# A minibinder against ComK, edit by edit

A phenylalanine stands out at this site on competence protein ComK from Faecalicoccus, an oily ring among acidic side chains, threonines and histidines. Facing it is a helical minibinder of 72 residues. Structures and binding effects here are all inferred by computation, and none has been observed in an experiment.

Target sequence: MRCFFMTNYLYYNYANSSVCKVAEEQIEYEPCSSVHRYFDQECLRHGSTLKGRKTAYANQMNQKQYIPVIVQEKPHCIFFPIKPLDDPKNIWICYEKIDFVTYNKKICTIHFKDHTCLECEEPHRVQKQMRQIFRYLRRLDV

Starting binder: ETAAERIMRLLAIHRRGKRRYQARLARIRARYPEGSPEFERQIAEAWADHQRFLARVHDQIKAAVEEFQRDQ

Predicted starting complex, target first:
Amino acid sequence: MRCFFMTNYLYYNYANSSVCKVAEEQIEYEPCSSVHRYFDQECLRHGSTLKGRKTAYANQMNQKQYIPVIVQEKPHCIFFPIKPLDDPKNIWICYEKIDFVTYNKKICTIHFKDHTCLECEEPHRVQKQMRQIFRYLRRLDV
Amino acid sequence: ETAAERIMRLLAIHRRGKRRYQARLARIRARYPEGSPEFERQIAEAWADHQRFLARVHDQIKAAVEEFQRDQ
Repeated sequence: MRCFFMTNYLYYNYANSSVCKVAEEQIEYEPCSSVHRYFDQECLRHGSTLKGRKTAYANQMNQKQYIPVIVQEKPHCIFFPIKPLDDPKNIWICYEKIDFVTYNKKICTIHFKDHTCLECEEPHRVQKQMRQIFRYLRRLDV
Repeated sequence: ETAAERIMRLLAIHRRGKRRYQARLARIRARYPEGSPEFERQIAEAWADHQRFLARVHDQIKAAVEEFQRDQ
């Protein structure tokens, strides 16, 4: 049982056709043809589909782009993208693993609960995604 | 030093610590056969030291961020 509670962020490595899952400065490689297929398989393991999860979030939050993937709900495990889905430099960050973020004009540094960090060149996207997911989770608590 | 200046300094320290850890791993790989008992001991010690460093810097950055936010 090492799936999402052990992953701070992930990305796709086209050179070895794998999803690279990162935590504690270690990379776990999982062979898979795409991030889309990876997330769909993970959603299916938790009783949902990727399409269903994305549609529900997009409608509830009135968000049309950069839709997070909610892999499971008890406890929540949510990955959000920082770039367009077809961008080879896109990264998916696990919201629940973030402790805090420090922002600069051109970059932000995401500080994870395991005390590691990730420098990201999309500070505004990260800030927006964090706010939207926070709103989403607060609505569910009511 | 302001809280903002301290955050930037601590981030630089974090980056240097990561480079130091990677250099240590490279030296271990160059000196010991992969999979040997001494290789495994050296890798584990390097990670344990790096974890203690990461925890310390993380806490300091978090405290500095909280101070910065209080002063705004």

That phenylalanine is the target's F100. The binder's helix 2 runs past it and the target's D99, H111 and H115 to a loop bearing E24 and E25. Helix 1 lies against the target's T102, T109, C117 and E119. Each step edits the best design so far, the incumbent, and is compared with it.

## Along helix 2

Would Q60E with I61L be a step backward for this binder? Yes, predicted binding worsens, and neither edit is kept. Binder position 60 has no lasting contact with the target as either residue. The binder's I61 nestles against the target's F100 and H111, whereas leucine touches only F100. That loss is a plausible cause, though this pair cannot separate the edits.

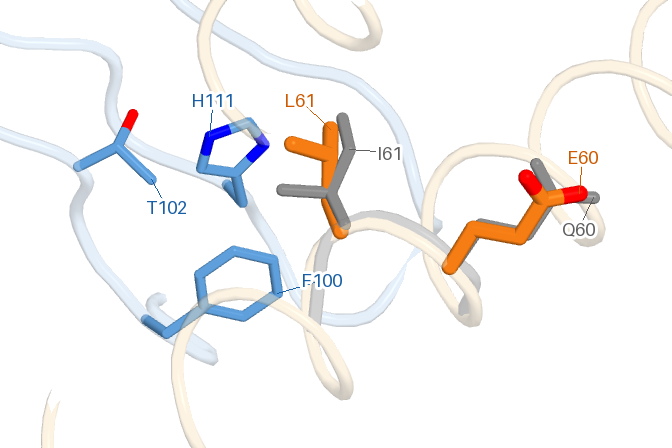
Q60E and I61L near the target's F100, T102 and H111, with old side chains gray, new ones orange and target residues blue. Each close-up shows one of several predicted models, with close polar atoms joined by dashes; the discussion ignores those that don't recur across predictions.

Would you expect L54V to destabilise the complex? Yes, it is predicted to be much less stable, so leucine stays. Both side chains, on helix 2, touch the target's H115, so the contacts do not explain so large a drop. The shorter valine may fill the space less fully.

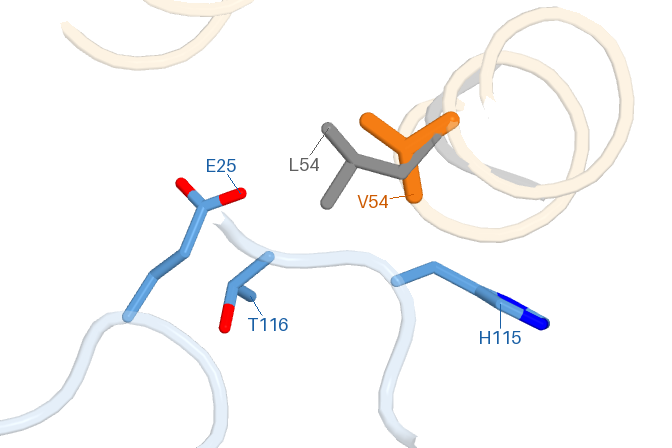
L54V beside the target's E25, H115 and T116.

Does L54R with I61L make the binder stick better? No, modelled binding is worse, and the pair is dropped. Arginine trades leucine's contact with the target's H115 for salt bridges to E24 and E25 and a contact with T116, while L61 again misses H111. The binder's H14, W47 and A55 also lose their respective target partners, C117, E24 and H115. Attractive charge pairs need not add up to a better interface.

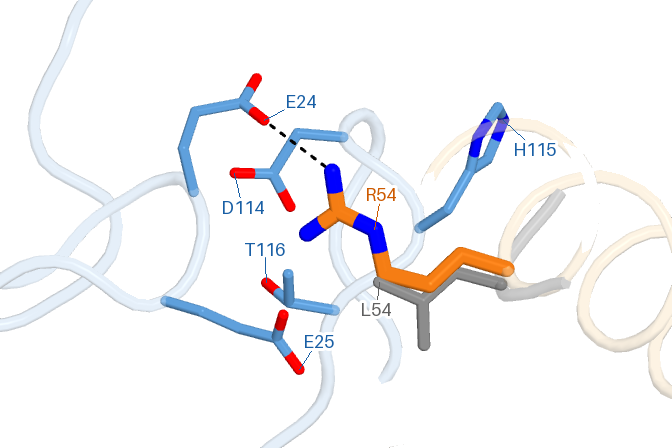
L54R among the target's E24, E25, D114, H115 and T116.

Is K62D a gain or a loss for binding? A large predicted loss, so lysine remains. The binder's K62 lies against the target's F100 and D99 and forms a salt bridge with the latter. The variant cannot be placed reliably on the target, probably because a short acid both removes that bridge and faces a like charge.

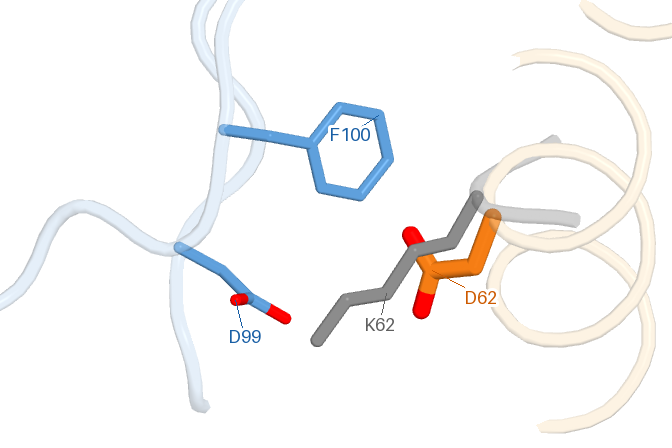
K62D, laid onto the incumbent's pose, beside the target's D99 and F100.

## Both helices and the strands around F100

Would L11Q set the binder back? No, the prediction is closer to standing still, and the incumbent holds. On helix 1, leucine rests against the target's T109, while glutamine hydrogen-bonds to T102 instead. Threonine offers both a methyl and a hydroxyl, which may be why greasy and polar partners do about equally well.

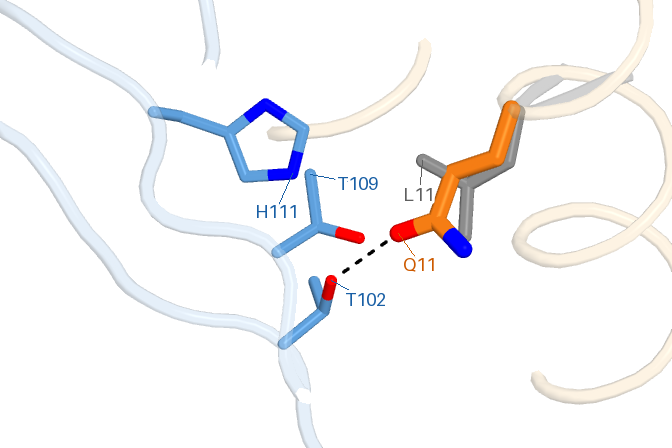
L11Q near the target's T102, T109 and H111.

Should R15Q with I61V be expected to destabilise the complex? Yes, severely in the model, and both are discarded. The binder's R15 forms a salt bridge with the target's E119, which neutral glutamine cannot reproduce. Valine offers the target's F100 and H111 one carbon less than isoleucine. No dependable bound arrangement emerges, and either edit or both could be responsible.

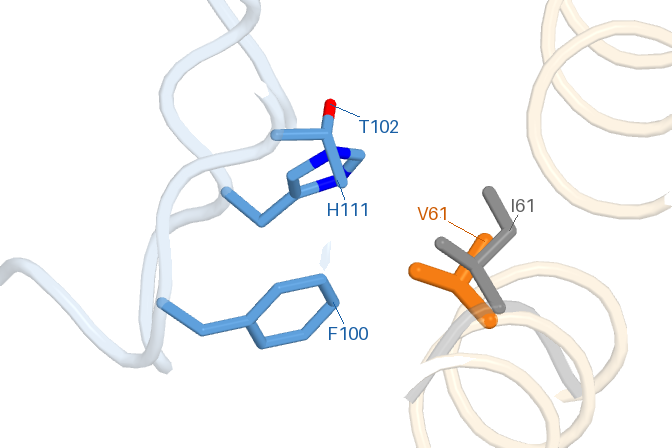
I61V, laid onto the incumbent's pose, near the target's F100, T102 and H111.

Does Y21M with I61L tighten the binder's hold? No, it is predicted to loosen greatly, and the incumbent stays. Y21, on helix 1, only grazes the target's E25, and methionine finds no stable partner. L61 keeps only F100, while the binder's W47 and L54 part from the target's E24 and H115. The tyrosine may help support that end of the interface.

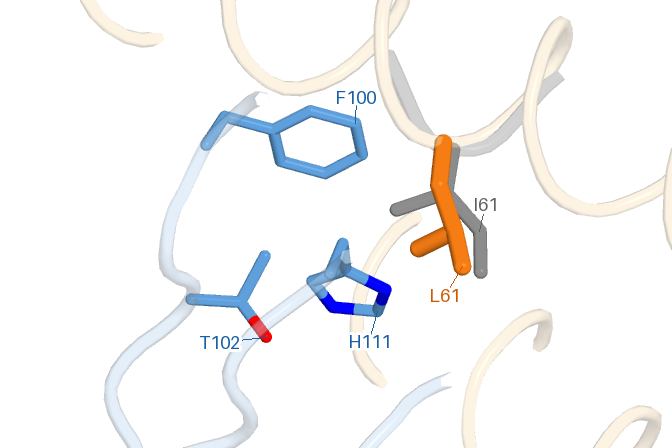
I61L beside the target's F100, T102 and H111.

On its own, is I61L a gain or a loss? A loss, by the computation, so isoleucine is retained. Leucine is the same size but branches farther from the backbone, and it keeps the target's F100 while missing H111, so shape seems to matter. This edit could account for the setbacks with Q60E and L54R. The steeper fall with Y21M suggests an added cost from replacing the tyrosine.

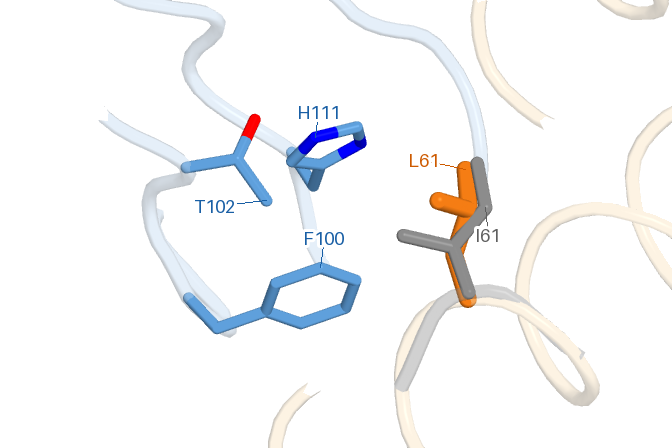
I61L as a single edit, with the target's F100, T102 and H111.

Would I61G be a step backward? Yes, a long one for predicted binding, and it is rejected. Glycine has no side chain to set against the target's F100 and H111, and its flexibility tends to weaken helices. Either effect could explain why the model finds no convincing way to dock this variant.

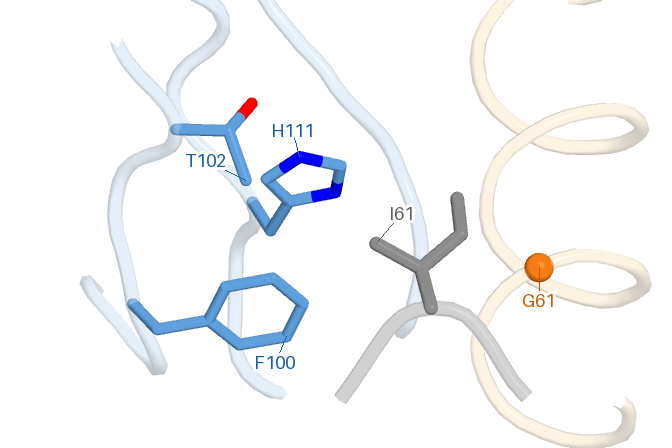
I61G near the target's F100, T102 and H111.

Would you expect H58D to unsettle the complex? Yes, computed stability falls sharply, so histidine stays. The binder's H58 hydrogen-bonds to the target's D99 and fits against D99, F100, H111 and H115. With aspartate, the binder's placement becomes uncertain. Losing the ring and bringing a negative charge close to D99 probably both hurt.

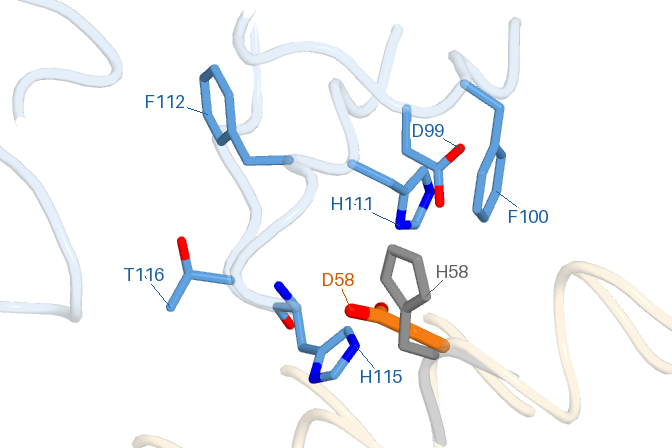
H58D, laid onto the incumbent's pose, among the target's D99, F100, H111, F112, H115 and T116.

## Around C117, H115 and the threonines

Does H14Q help the binder stick? Yes, predicted binding improves, and this variant becomes the incumbent. Glutamine, on helix 1, touches the target's C117 just as histidine does, and the binder's K18 now reaches C117 too. A slimmer, more flexible side chain may let the helix settle against this strand, though the contacts alone do not establish why.

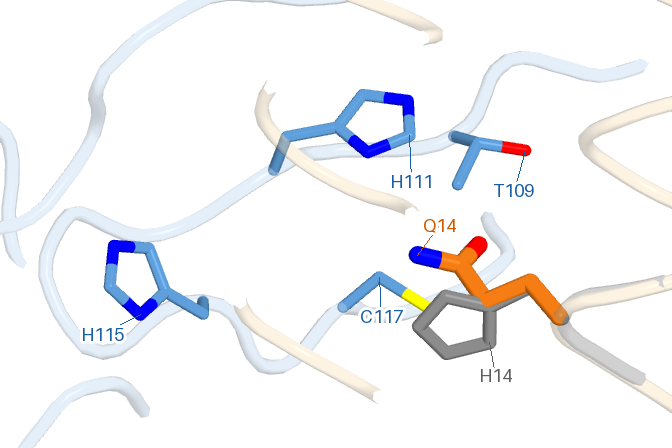
H14Q near the target's T109, H111, H115 and C117.

With Q14 in place, is L54V a gain or a loss? Again a heavy predicted loss, and leucine is kept. Where leucine sits against the target's H115, valine now only brushes H115 and E25, and the binder's K18 leaves C117. Similar results in both backgrounds suggest that valine lacks the reach needed here.

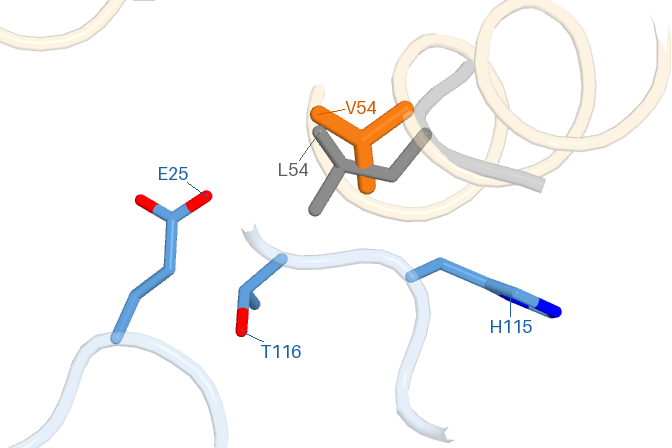
L54V in the Q14 design, beside the target's E25, H115 and T116.

Would Q14R with W47R move the binder backward? Yes, modelled binding weakens, so neither goes forward. R14 keeps the target's C117 and adds a hydrogen bond to the backbone of H115, but the binder's K18 loses C117. On helix 2, tryptophan's contact with the target's E24 gives way to arginine's faint touch on Q26. Losing the broad ring may outweigh the new bond, but neither edit is tested alone.

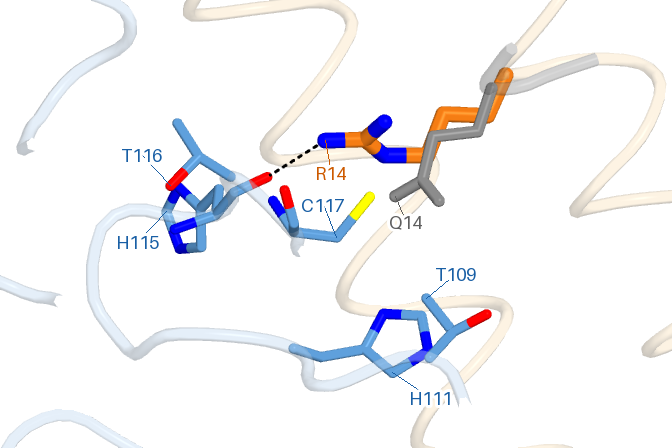
Q14R among the target's T109, H111, H115, T116 and C117.

Would you expect L11E to destabilise the complex? No, predicted stability is about unchanged, and the incumbent stands. Glutamate keeps leucine's contact with the target's T109, leans on H111 and hydrogen-bonds to both T102 and H111, while the binder's K18 loses C117. The new bonds may only repay the cost of drawing a charged group out of water.

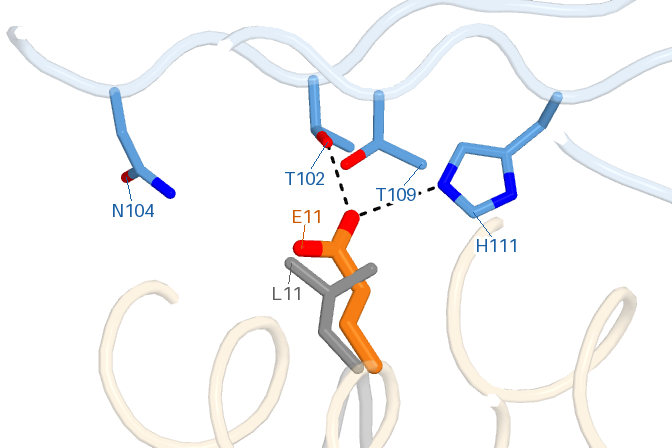
L11E near the target's T102, N104, T109 and H111.

## From the acidic loop across to helix 1

Does L11E with Q51M make the binder stick better? Yes, computed binding improves, and both edits enter the new incumbent. E11 leaves the target's T109 but again touches H111 and bonds to T102 and H111. On helix 2, Q51 only skims the target's E24, whereas methionine lies against E24, E25 and T116.

Nearby, the binder's W47 gains a hydrogen bond to the backbone of E24, L54 reaches E25, and H50 trades its hydrogen bond to E25 for a close fit. The binder's K18 loses C117. Since L11E alone changes little, Q51M is the likelier source of the gain, perhaps because its flexible, nonpolar chain suits the carbon stems of the glutamates.

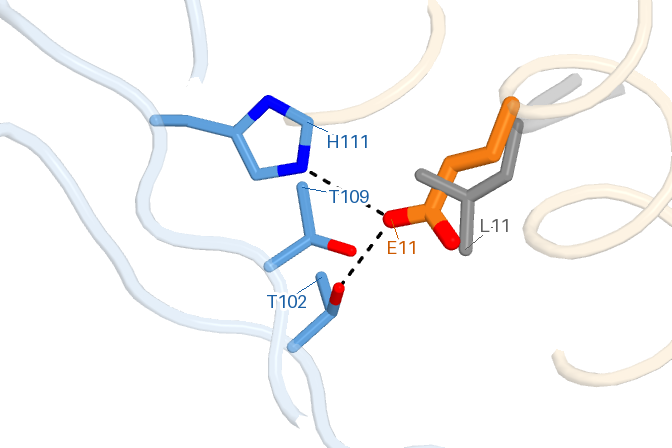
L11E beside the target's T102, T109 and H111.

Is E11T a gain or a loss? Neither, as the prediction is a wash, and E11 stays. The short threonine gives up the hydrogen bonds to the target's T102 and H111 and only lightly meets T109 and E119, while the binder's K18 regains C117. Those bonds appear dispensable, which further points to M51 as the useful edit.

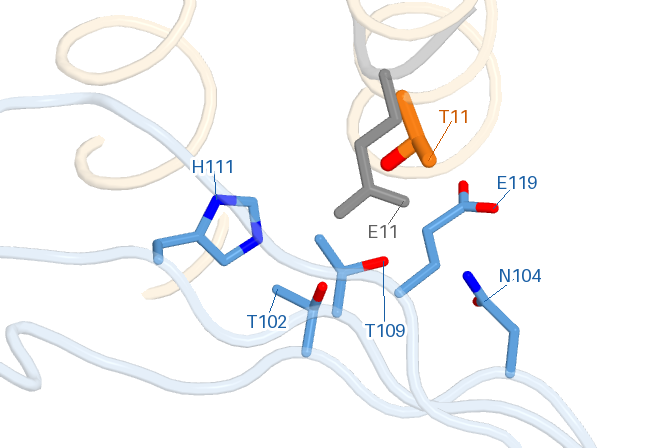
E11T near the target's T102, N104, T109, H111 and E119.

Would Q14Y with L54I be a backward move? No, predicted binding stays about level, and the incumbent is unchanged. Tyrosine keeps the target's C117 and hydrogen-bonds to its backbone. Isoleucine retains the target's H115 and T116 but loses E25. The binder's M51 also leaves E25, which takes a salt bridge from K18 and a hydrogen bond from H50. Gains and losses may cancel, with isoleucine supplying bulk that valine lacks.

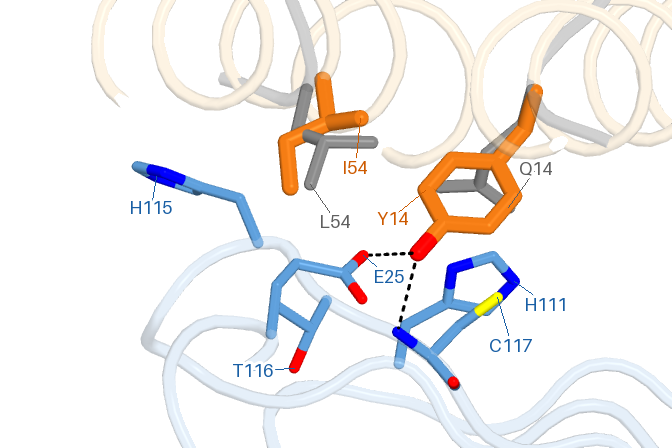
Q14Y and L54I with the target's E25, H111, H115, T116 and C117.

Should Q14Y with A55H be expected to destabilise the complex? Yes, it is likely less stable according to the model, and the pair is set aside. Y14 again touches the target's C117 and bonds to its backbone, also reaching T116, and the binder's E11 picks up T109. Histidine at binder position 55 meets the target's H115, as alanine does. The contacts do not explain the decline. Crowding by the larger ring is possible, but A55H is not tested alone.

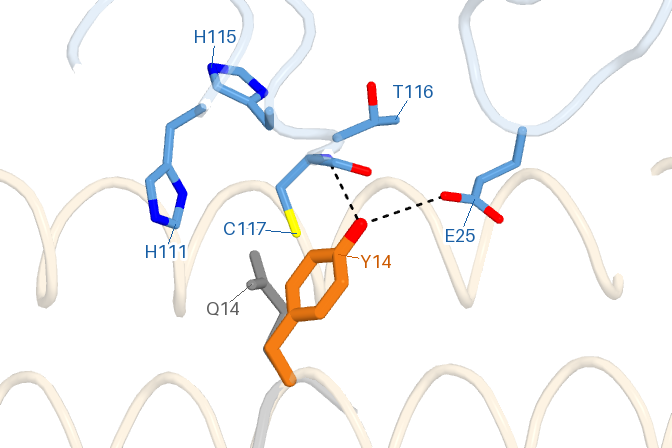
Q14Y near the target's E25, H111, H115, T116 and C117.

## The whole interface

The best design overall carries L11E, H14Q and Q51M. Its predicted binding is far better than that of the starting design, and its interface is modelled with confidence.

Final binder: ETAAERIMRLEAIQRRGKRRYQARLARIRARYPEGSPEFERQIAEAWADHMRFLARVHDQIKAAVEEFQRDQ

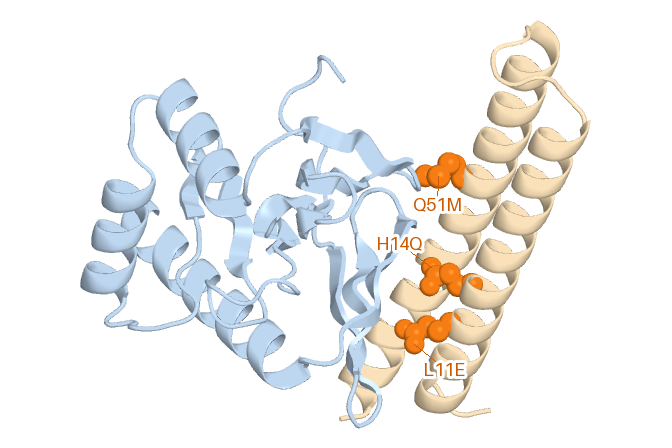
The final complex, with the target pale blue, the binder pale orange and side chains that differ from the start as orange spheres.

## What ComK asks of a binder

Around the target's D99, F100 and H111, the predictions favor a hydrogen-bonding ring at binder position 58, isoleucine's shape at 61 and a long, positive side chain at 62. They argue against aspartate at 58 or 62, and against leucine or glycine at 61.

Toward the target's H115 and acidic loop, they favor nonpolar side chains with enough reach: methionine at binder position 51 and leucine at 54. Isoleucine at 54 seems tolerable alongside Y14, but valine is best avoided. The binder's R15, Y21, W47 and A55 are worth keeping, though the evidence comes only from paired edits. Its I7, H50 and V65 also touch the target but go untested.

On helix 1, the predictions favor glutamine over histidine at position 14, against the target's C117, while position 11 accepts leucine, glutamine, glutamate or threonine. Overall, they favor a close fit and preserving the existing charge pairs over simply adding hydrogen bonds or salt bridges.